The target was V-type ATP synthase subunit D (atpD) from Coprothermobacter proteolyticus: MASTVSPNRMTLLALKRRYTISKRGLKLLKDKLEAMVKAFRDLYTEFDRERRYIEELMEAFVELLNQYESETSPAVRDRIRSMQLFQVEYELSTRMVFNIKVPFLDVSLKRMDIPDLYLQTGPAFYKALSVYEELLPHLLKLASLRNALHMMSVEIEKTRRRSNALEYNVVPELERTIKWVQQYLDEMERSQTVRIMKVKSMLEKERGNA

The starting antibody Fv, with each chain numbered sequentially, was: VH: QVELVQSGAEVKKPGESLKISCKGSGYRFTTYWIGWVRQAPGKGLEWMGQIFPGDSNTRYSPSFQGQVTISADKSISTAYLQWSSLKASDTAMYYCARETWTIYPWKIAYWYFDYWGQGTLVTVSS VL: DIALTQPASVSGSPGQSITISCTGTSRDVGGWKYVNWYQQHPGKAPKLMIYEVSNRPSGVSNRFSGSKSGNTASLTISGLQAEDEADYYCSSYYGGLNAYVFGGGTKLTVL

A model of the two together, with the target as the first chain:
């Protein structure tokens, strides 16, 4: 209860209006929060599916790398490590997730022409290159999805904080203050009624009606 | 205080229909998912599905898809689980539970059931 | 596929500490690195004891604690009391499945 609130009819009406506005605001924040969390869960589902697919690709890639190491001499492996095997092309784009602009990195790989290397490596090397061509774009998509989840989680926290402030602080304080002012005004009205009844009783006595 | 109160125990015969209820009180019913969890006699807990009463968005476990219908009447703060044709294997305790969430920046999101109904025992026998 | 594995039973004497394990079949326990723990007394509804791996709801004794190491989550009950005798379930929401998975349950016996 605000200890400086004056208990009169104008104050009561103003408090009731503020209460109504605050309750509407709370409803709107809870509706917004509901929608944000639903969108977040959909994005989380996409992220988890992508992660599982990447795990499958990574398992295949690691197995192929092991085969490559067994098929290829150390000297050839050292030569390959110094080569540029891919040209990376990328574009930064924006995706809207519940009114939030989230950057996404779109990546494609172009395999470089590698003369005479075919004679020095086994089939596992080329299979590994093919898996990597798919793996890298998916890894960068996963990073973009994780960033999007983070950005949404920040907005969800902000909305939750605002909702909690209205629900557990502002609205209860208004309820208590309205109740106090109403009780004060009711007591004033009761006192006035008693005084009017006493005057009425005195007037009836003077006229000999009682 | 949040409370979920379920309808009473049911004894049915195979082939009969049944609709059991879960009434939520002490909170804003339309802003939380209500899940249904099955527990066969002597067995563990199984998630059947859940509904968001605010928009009637409904999700089912693949194990129960097409076998039950989950619905809600938000005007009376009540969720329902129903069968069109009961089987003896449907004999179980059925719980409703309120789902909530915790989402923090830089952390994994969490969904869980914070309040549970008392359960409805459904017995299907000939 | 995706499962949460718990021991069938565990026992302890009053005053002891006991631990119930919950092991996932993926790299992350309960999917993305979390589980929740529920207590169920015979004939009663489950009650949330631990959420977010290690957090306790209001009204749950601080004798209950949760932790996680690698692909295994653990519920630890210290100062074991007769009232702790119940079934305990771990559970998680799996985003890729859009579904909940429960462990098979662990029966705690207080000797």
């Amino acid at each position: 209860m605000a200890s400086t609130v004056s208990p009169n009819r104008m104050t009561l009406l103003a408090l009731k209006r503020r209460y109504t506005i605050s309750k509407r605001g709370l409803k709107l924040l809870k509706d917004k929060l509901e929608a944000m969390v639903k969108a977040f869960r959909d994005l989380y589902t996409e992220f988890d599916r992508e992660r599982r697919y990447i795990e499958e690709l990574m398992e295949a890639f690691v197995e192929l790398l092991n085969q490559y190491e067994s098929e290829t001499s150390p000297a050839v492996r050292d030569r390959i490590r110094s080569m540029q095997l891919f040209q990376v092309e990328y574009e930064l784009s924006t995706r809207m997730v519940f009114n939030i602009k989230v950057p996404f990195l779109d990546v494609s790989l172009k395999r470089m022409d590698i003369p005479d290397l075919y004679l020095q490596t086994g089939p596992a090397f080329y299979k590994a290159l093919s898996v990597y061509e798919e793996l890298l774009p998916h890894l960068l998509k996963l990073a973009s999805l994780r960033n999007a989840l983070h950005m949404m989680s920040v907005e969800i926290e902000k909305t939750r904080r605002r909702s909690n402030a209205l629900e557990y602080n502002v609205v209860p304080e208004l309820e208590r203050t309205i109740k106090w002012v109403q009780q004060y005004l009711d007591e004033m009205e009761r006192s006035q009624t008693v005084r009017i009844m006493k005057v009425k009783s005195m007037l009836e006595k003077e006229r000999g009606n009682a | 205080q949040v409370e979920l109160v379920q309808s009473g125990a049911e004894v049915k015969k195979p082939g009969e229909s049944l609709k059991i209820s879960c009434k939520g009180s002490g909170y804003r019913f339309t802003t939380y998912w209500i899940g249904w969890v099955r527990q066969a006699p002597g067995k563990g807990l199984e998630w059947m599905g859940q509904i968001f009463p605010g928009d009637s968005n409904t999700r089912y476990s693949p194990s129960f898809q097409g076998q039950v219908t989950i619905s809600a009447d938000k005007s009376i703060s009540t969720a329902y689980l129903q069968w069109s044709s009961l089987k003896a294997s449907d004999t179980a305790m059925y719980y409703c539970a309120r789902e909530t969430w915790t989402i923090y920046p830089w952390k994994i999101a969490y969904w869980y059931f914070d309040y549970w109904g008392q359960g409805t025992l459904v017995t299907v026998s000939s | 596929d995706i499962a949460l594995t718990q021991p069938a039973s565990v026992s302890g004497s009053p005053g002891q500490s006991i631990t119930i394990s919950c092991t996932g079949t993926s790299r992350d326990v309960g999917g993305w690195k979390y589980v929740n723990w529920y207590q169920q007394h015979p004939g009663k509804a489950p009650k949330l004891m631990i959420y977010e791996v290690s957090n306790r709801p209001s009204g749950v004794s601080n004798r209950f604690s949760g932790s996680k190491s690698g692909n295994t989550a653990s519920l630890t009950i210290s100062g074991l009391q007769a009232e702790d005798e119940a079934d305990y379930y771990c559970s998680s929401y799996y985003g890729g499945l859009n579904a909940y998975v429960f462990g098979g349950g662990t029966k705690l016996t207080v000797l």

All structures and binding effects described here were computed, not measured.

## Trial 1: Light-chain 96

The light chain changed from G to H at position 96, where the backbone had hydrogen-bonded to target D48. Computed binding held about level, so the starting design remained the parent. Histidine added contacts with target D48, R49 and R52, which left the flat result unexplained.

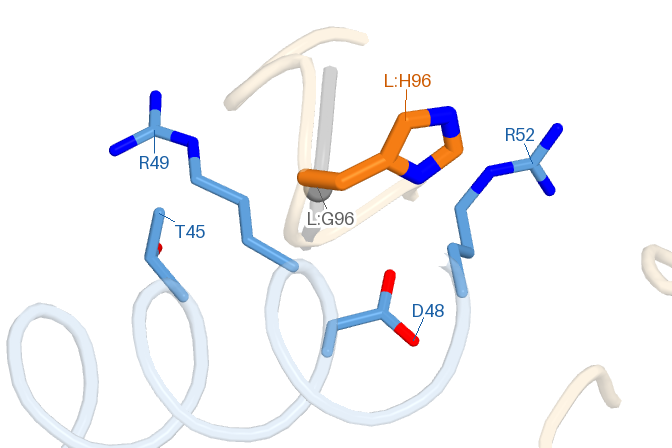
Light-chain G (gray) to H (orange) at position 96, with target T45, D48, R49 and R52 in blue. Dashes in these pictures mark polar contacts in a single prediction; some don't hold up in repeat predictions, and the text doesn't count them.

## Trial 2: Heavy-chain 31

Heavy-chain T to S at position 31 replaced a residue that only grazed target E34. The variant outperformed the parent in silico and was carried forward. Serine hydrogen-bonded to E34, perhaps because losing the methyl group let the hydroxyl turn toward the carboxylate.

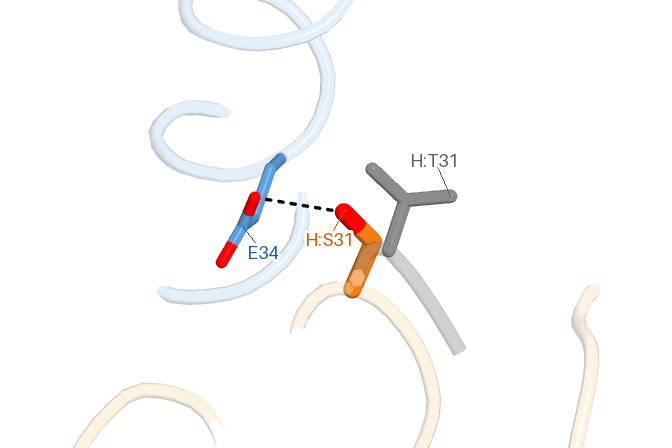
Heavy-chain T to S at position 31, with target E34.

## Trial 3: Two tryptophans

Heavy-chain W to Q at position 111 accompanied light-chain W to S at position 32. The first tryptophan had rested against target F40, R41 and Y44, the second against F47 and R51.

Computed binding fell steeply, and the parent stayed. No reliable pose emerged. Small polar groups probably could not replace the broad rings, though either loss could have been responsible.

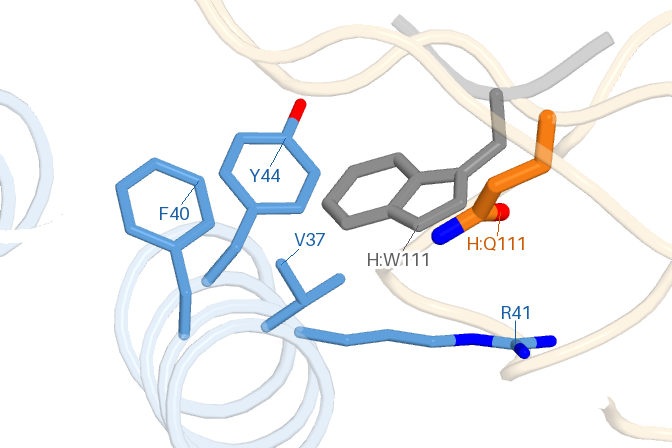
Heavy-chain W to Q at position 111, with target V37, F40, R41 and Y44.

## Trial 4: Heavy-chain 28 and 108

The heavy chain took R to Q at position 28 and I to S at position 108. The arginine had formed a salt bridge with target D31, close to the like-charged K27, while the isoleucine had brushed Y44.

The pair was computed to be unfavorable and was dropped. Glutamine merely skimmed target K30, and serine found no steady partner. Losing the salt bridge, along with links to target E34 and E59 elsewhere, may have been the cost.

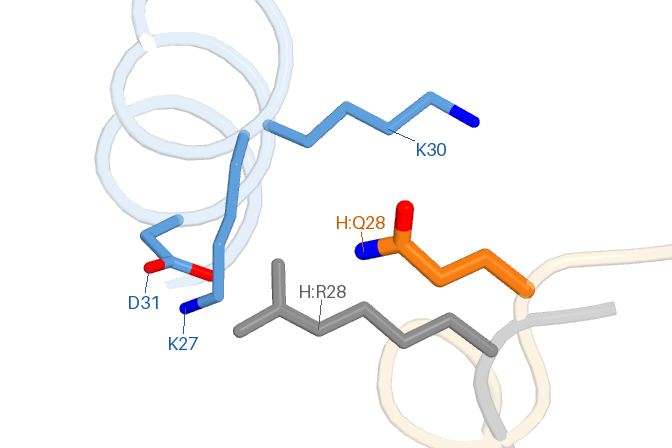
Heavy-chain R to Q at position 28, with target K27, K30 and D31.

## Trial 5: Heavy-chain 108 and light-chain 32

Heavy-chain I to E at position 108 came with light-chain W to Y at position 32. The isoleucine had lightly touched target Y44, and the tryptophan had covered F47 and R51.

Computed binding went up, making this the parent. Glutamate packed against and hydrogen-bonded to target Y44 and formed a salt bridge with R51, while tyrosine kept a ring against R51. The charge pairing plausibly helped, but neither mutation was tested alone.

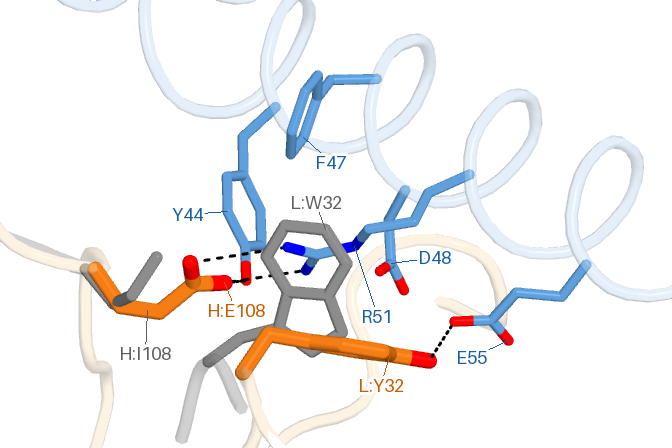
Light-chain W to Y at position 32 and heavy-chain I to E at position 108, with target Y44, F47 and R51.

## Trial 6: Three aromatics and a glutamate

The heavy-chain mutations were F to R at position 52, Y to D at position 104 and E to L at position 108. The old residues had contacted, respectively, target E34 and K38; R160; and Y44 and R51. Light-chain Y to E at position 94 replaced a residue grazing target D48 and R52.

The variant roughly tied in silico, and the parent stayed. Leucine traded the target R51 salt bridge for packing around Y44, F47 and L149. Light-chain E94 paired with target R52, but both it and heavy-chain R52 also met like charges. Gains and losses may have cancelled.

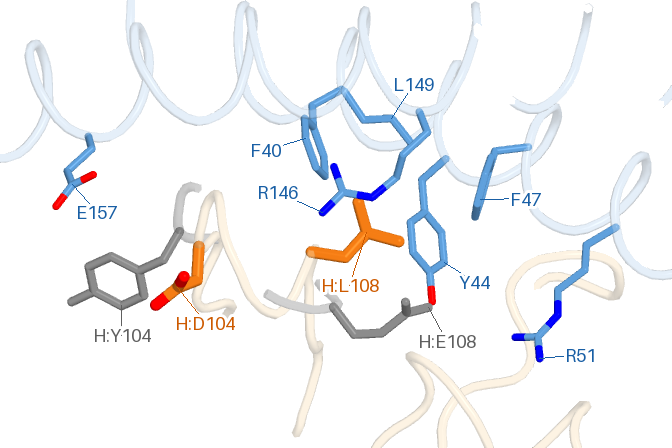
Heavy-chain E to L at position 108 and Y to D at position 104, with target Y44, F47, R51, L149 and E157.

## Trial 7: Across the heavy-chain loops

The heavy chain took S to Y at position 31, W to Q at position 33, F to Y at position 52 and W to S at position 106. In order, the old residues had hydrogen-bonded to target E34, brushed R41, packed against E34 and K38, and leaned on H150.

The set underperformed in silico and was discarded. Both tyrosines contacted target E34, but serine scarcely reached H150, and heavy-chain I103 lost target I156 and R160. A looser hold on that helix was a possible cause.

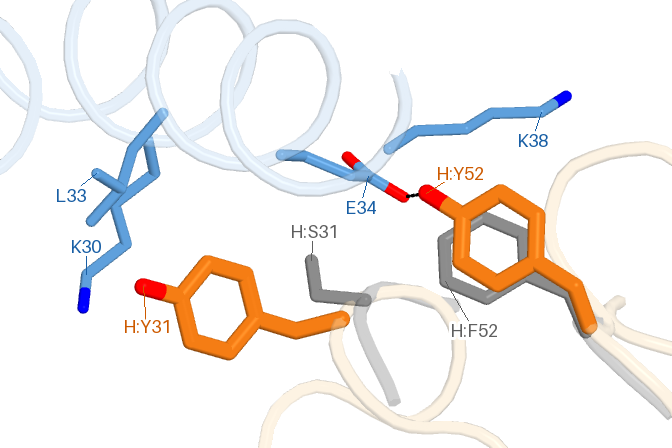
Heavy-chain F to Y at position 52 and S to Y at position 31, with target L33, E34 and K38.

## Trial 8: Heavy-chain 99 and light-chain 32

Heavy-chain E to Q at position 99 joined light-chain Y to W at position 32. The glutamate had formed a salt bridge with target R41, and the tyrosine had lain against R51.

Computed binding dropped sharply, so neither was kept. The complex had no dependable pose. Neutralizing the partner of target R41 could have hurt, but that effect was not isolated.

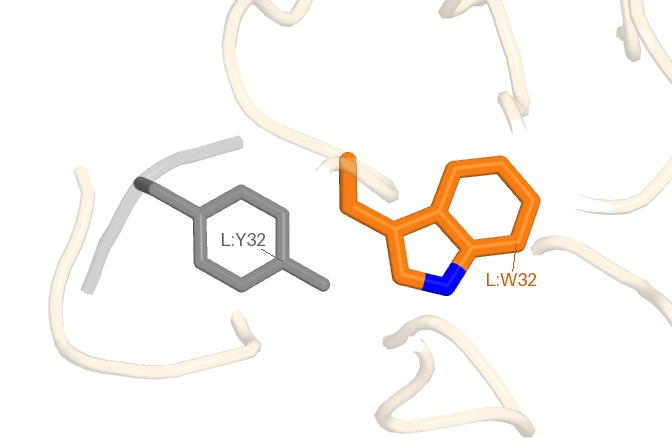
Light-chain Y to W at position 32, with the parent laid onto the new pose.

## Trial 9: Heavy-chain 33 and light-chain 32

Heavy-chain W to M at position 33 was paired with light-chain Y to W at position 32. The old residues had skimmed target R41 and packed against R51, respectively.

This was computed to be strongly unfavorable, and the parent stood. Without a trustworthy pose, contacts offered no explanation, although the mutation shared with trial 8 became a suspect.

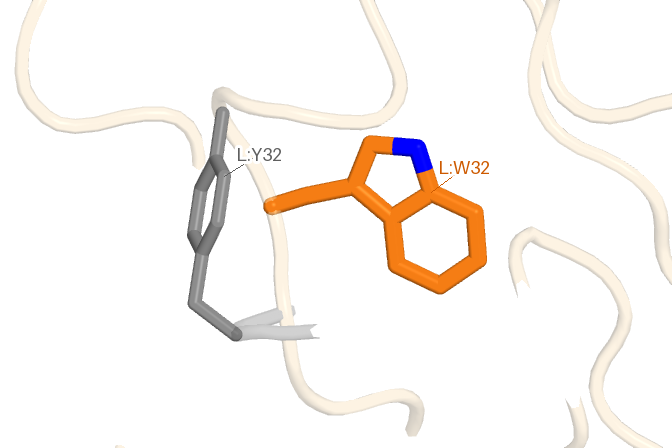
Light-chain Y to W at position 32, with the parent superimposed on the new pose.

## Trial 10: Two light-chain tyrosines

The light chain changed from Y to W at positions 32 and 94. The first tyrosine had rested on target R51, while the second had hardly touched D48 and R52.

The variant underperformed by a wide margin in silico and was set aside, with no reliable pose. All three variants restoring light-chain W32 had fared poorly, yet earlier parents had tolerated it. Perhaps the larger ring conflicted with heavy-chain E108 near target R51, though another mutation always came with it.

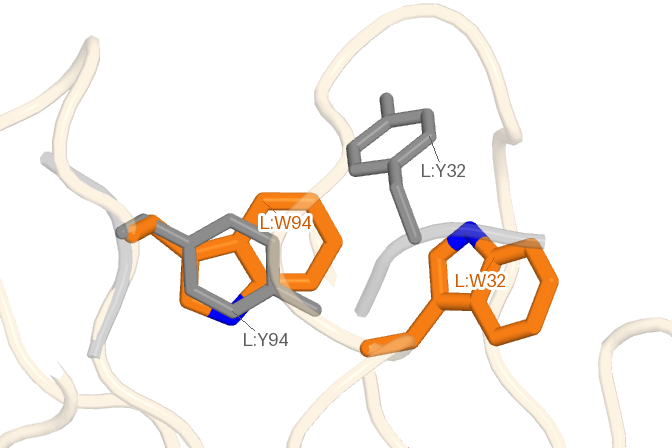
Light-chain Y to W at positions 32 and 94, with the parent overlaid on the new pose.

## Trial 11: Two aromatics and two glycines

Heavy-chain F to Y at position 52 and W to Y at position 101 accompanied light-chain G to A at position 95 and G to N at position 96. The phenylalanine had contacted target E34 and K38, and the tryptophan L33, V37, I156 and R160. The glycines had made backbone hydrogen bonds, the first to target T45 and the second to D48 and R49.

Computed binding rose, and all four mutations entered the parent. Alanine packed against target Y44 and D48. Asparagine kept the backbone bonds, packed against D48, R49 and R52, and hydrogen-bonded to R52. Both tyrosines touched less than their predecessors, hinting at a light-chain contribution. Still, similar contacts had brought no gain in trial 1, so no single mutation could be credited.

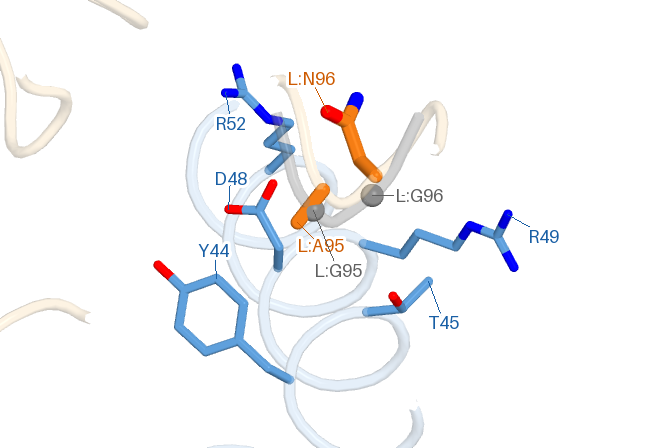
Light-chain G to N at position 96 and G to A at position 95, with target Y44, T45, D48, R49 and R52.

## Trial 12: Four polar residues

The heavy chain took R to Y at position 28, S to N at position 31 and E to Q at position 99, and the light chain N to L at position 96. The heavy-chain residues had bonded to target D31, E34 and R41, and the light-chain asparagine to D48, R49 and R52.

Computed binding plunged, leaving the parent in place. No convincing pose formed, possibly because several salt bridges were removed at once.

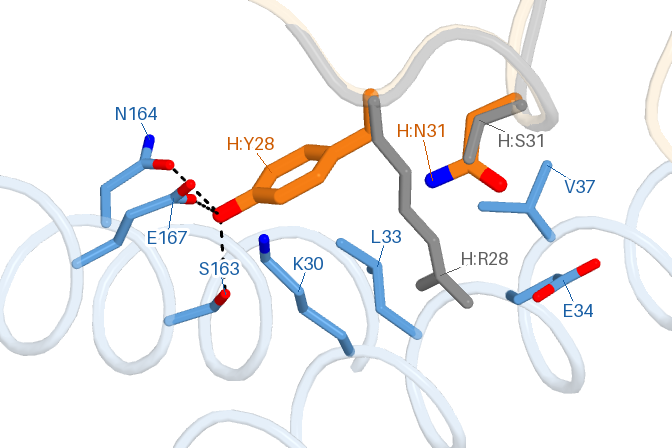
Heavy-chain R to Y at position 28 and S to N at position 31, with the parent overlaid on the new pose near target K30, L33, E34 and V37.

## Trial 13: Light-chain 27

Light-chain R to Y at position 27 replaced the salt-bridge partner of target E59. Computed binding was essentially unchanged, and the parent was retained. Tyrosine made a backbone hydrogen bond with target R52, which also gained bonds to light-chain D28 and Y32. These may have offset the lost bridge.

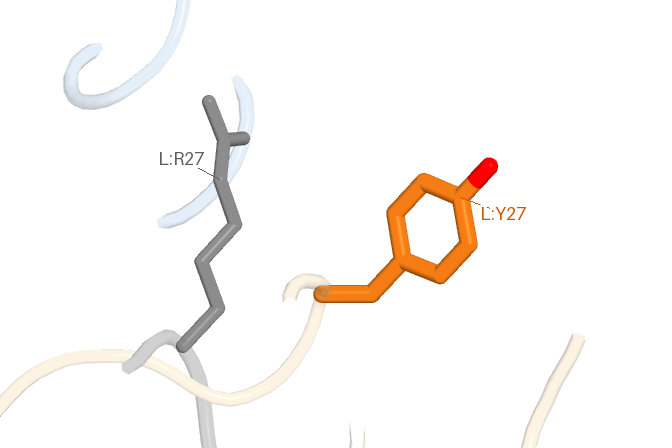
Light-chain R to Y at position 27, with the parent laid onto the new pose.

## Trial 14: Three charged replacements

Heavy-chain Y to K at position 52 came with light-chain R to K at position 27 and Y to E at position 32. The old residues had brushed target E34, paired with E59 and rested against R51, respectively.

The combination was computed to be highly unfavorable and was dropped. Its pose was too uncertain to interpret, though losing the ring against target R51 might have contributed.

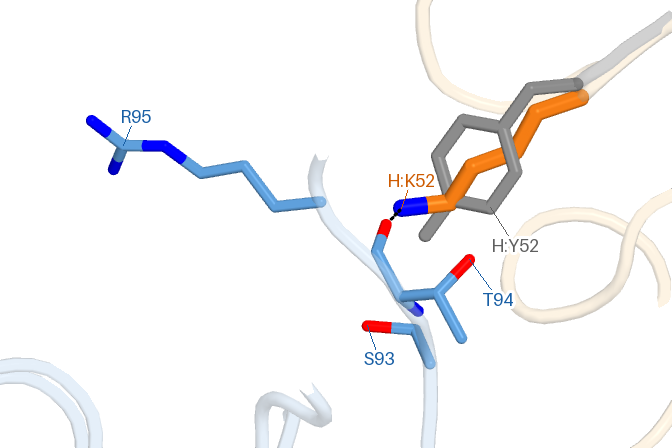
Heavy-chain Y to K at position 52, with the parent overlaid on the new pose near target S93, T94 and R95.

## What the predictions favored

The best design came from trial 11 and also carried the mutations of trials 2 and 5. It far outperformed the start in silico, with a confidently predicted interface.

Its sequence was: VH: QVELVQSGAEVKKPGESLKISCKGSGYRFTSYWIGWVRQAPGKGLEWMGQIYPGDSNTRYSPSFQGQVTISADKSISTAYLQWSSLKASDTAMYYCARETYTIYPWKEAYWYFDYWGQGTLVTVSS VL: DIALTQPASVSGSPGQSITISCTGTSRDVGGYKYVNWYQQHPGKAPKLMIYEVSNRPSGVSNRFSGSKSGNTASLTISGLQAEDEADYYCSSYYANLNAYVFGGGTKLTVL

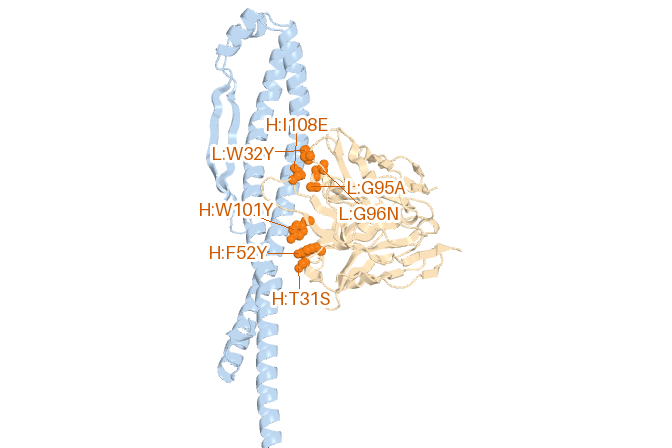
The final complex, with the target pale blue, the binder pale orange and side chains differing from the start as orange spheres.

The predictions favored a hydrophobic and aromatic heavy-chain core against the target's helices. Heavy-chain Y101, I103, A109 and W111 covered target V37, F40 and Y44, while heavy-chain P105 and W106 met target V154 and H150.

Around that core, they favored matched polar groups: acidic heavy-chain E99 and E108 for target R41 and R51, and basic heavy-chain R28 and small S31 for the target's D31 and E34 patch. On the light chain, the preferred combination put Y32 against target R51, a compact A95 against target Y44 and D48, and a polar N96 beside target D48, R49 and R52.

They disfavored combinations that neutralized heavy-chain R28 or E99, shrank heavy-chain W106 or W111, or replaced light-chain Y32 with tryptophan or glutamate, though each warning came from grouped mutations. Extra contacts alone did not guarantee better predicted binding.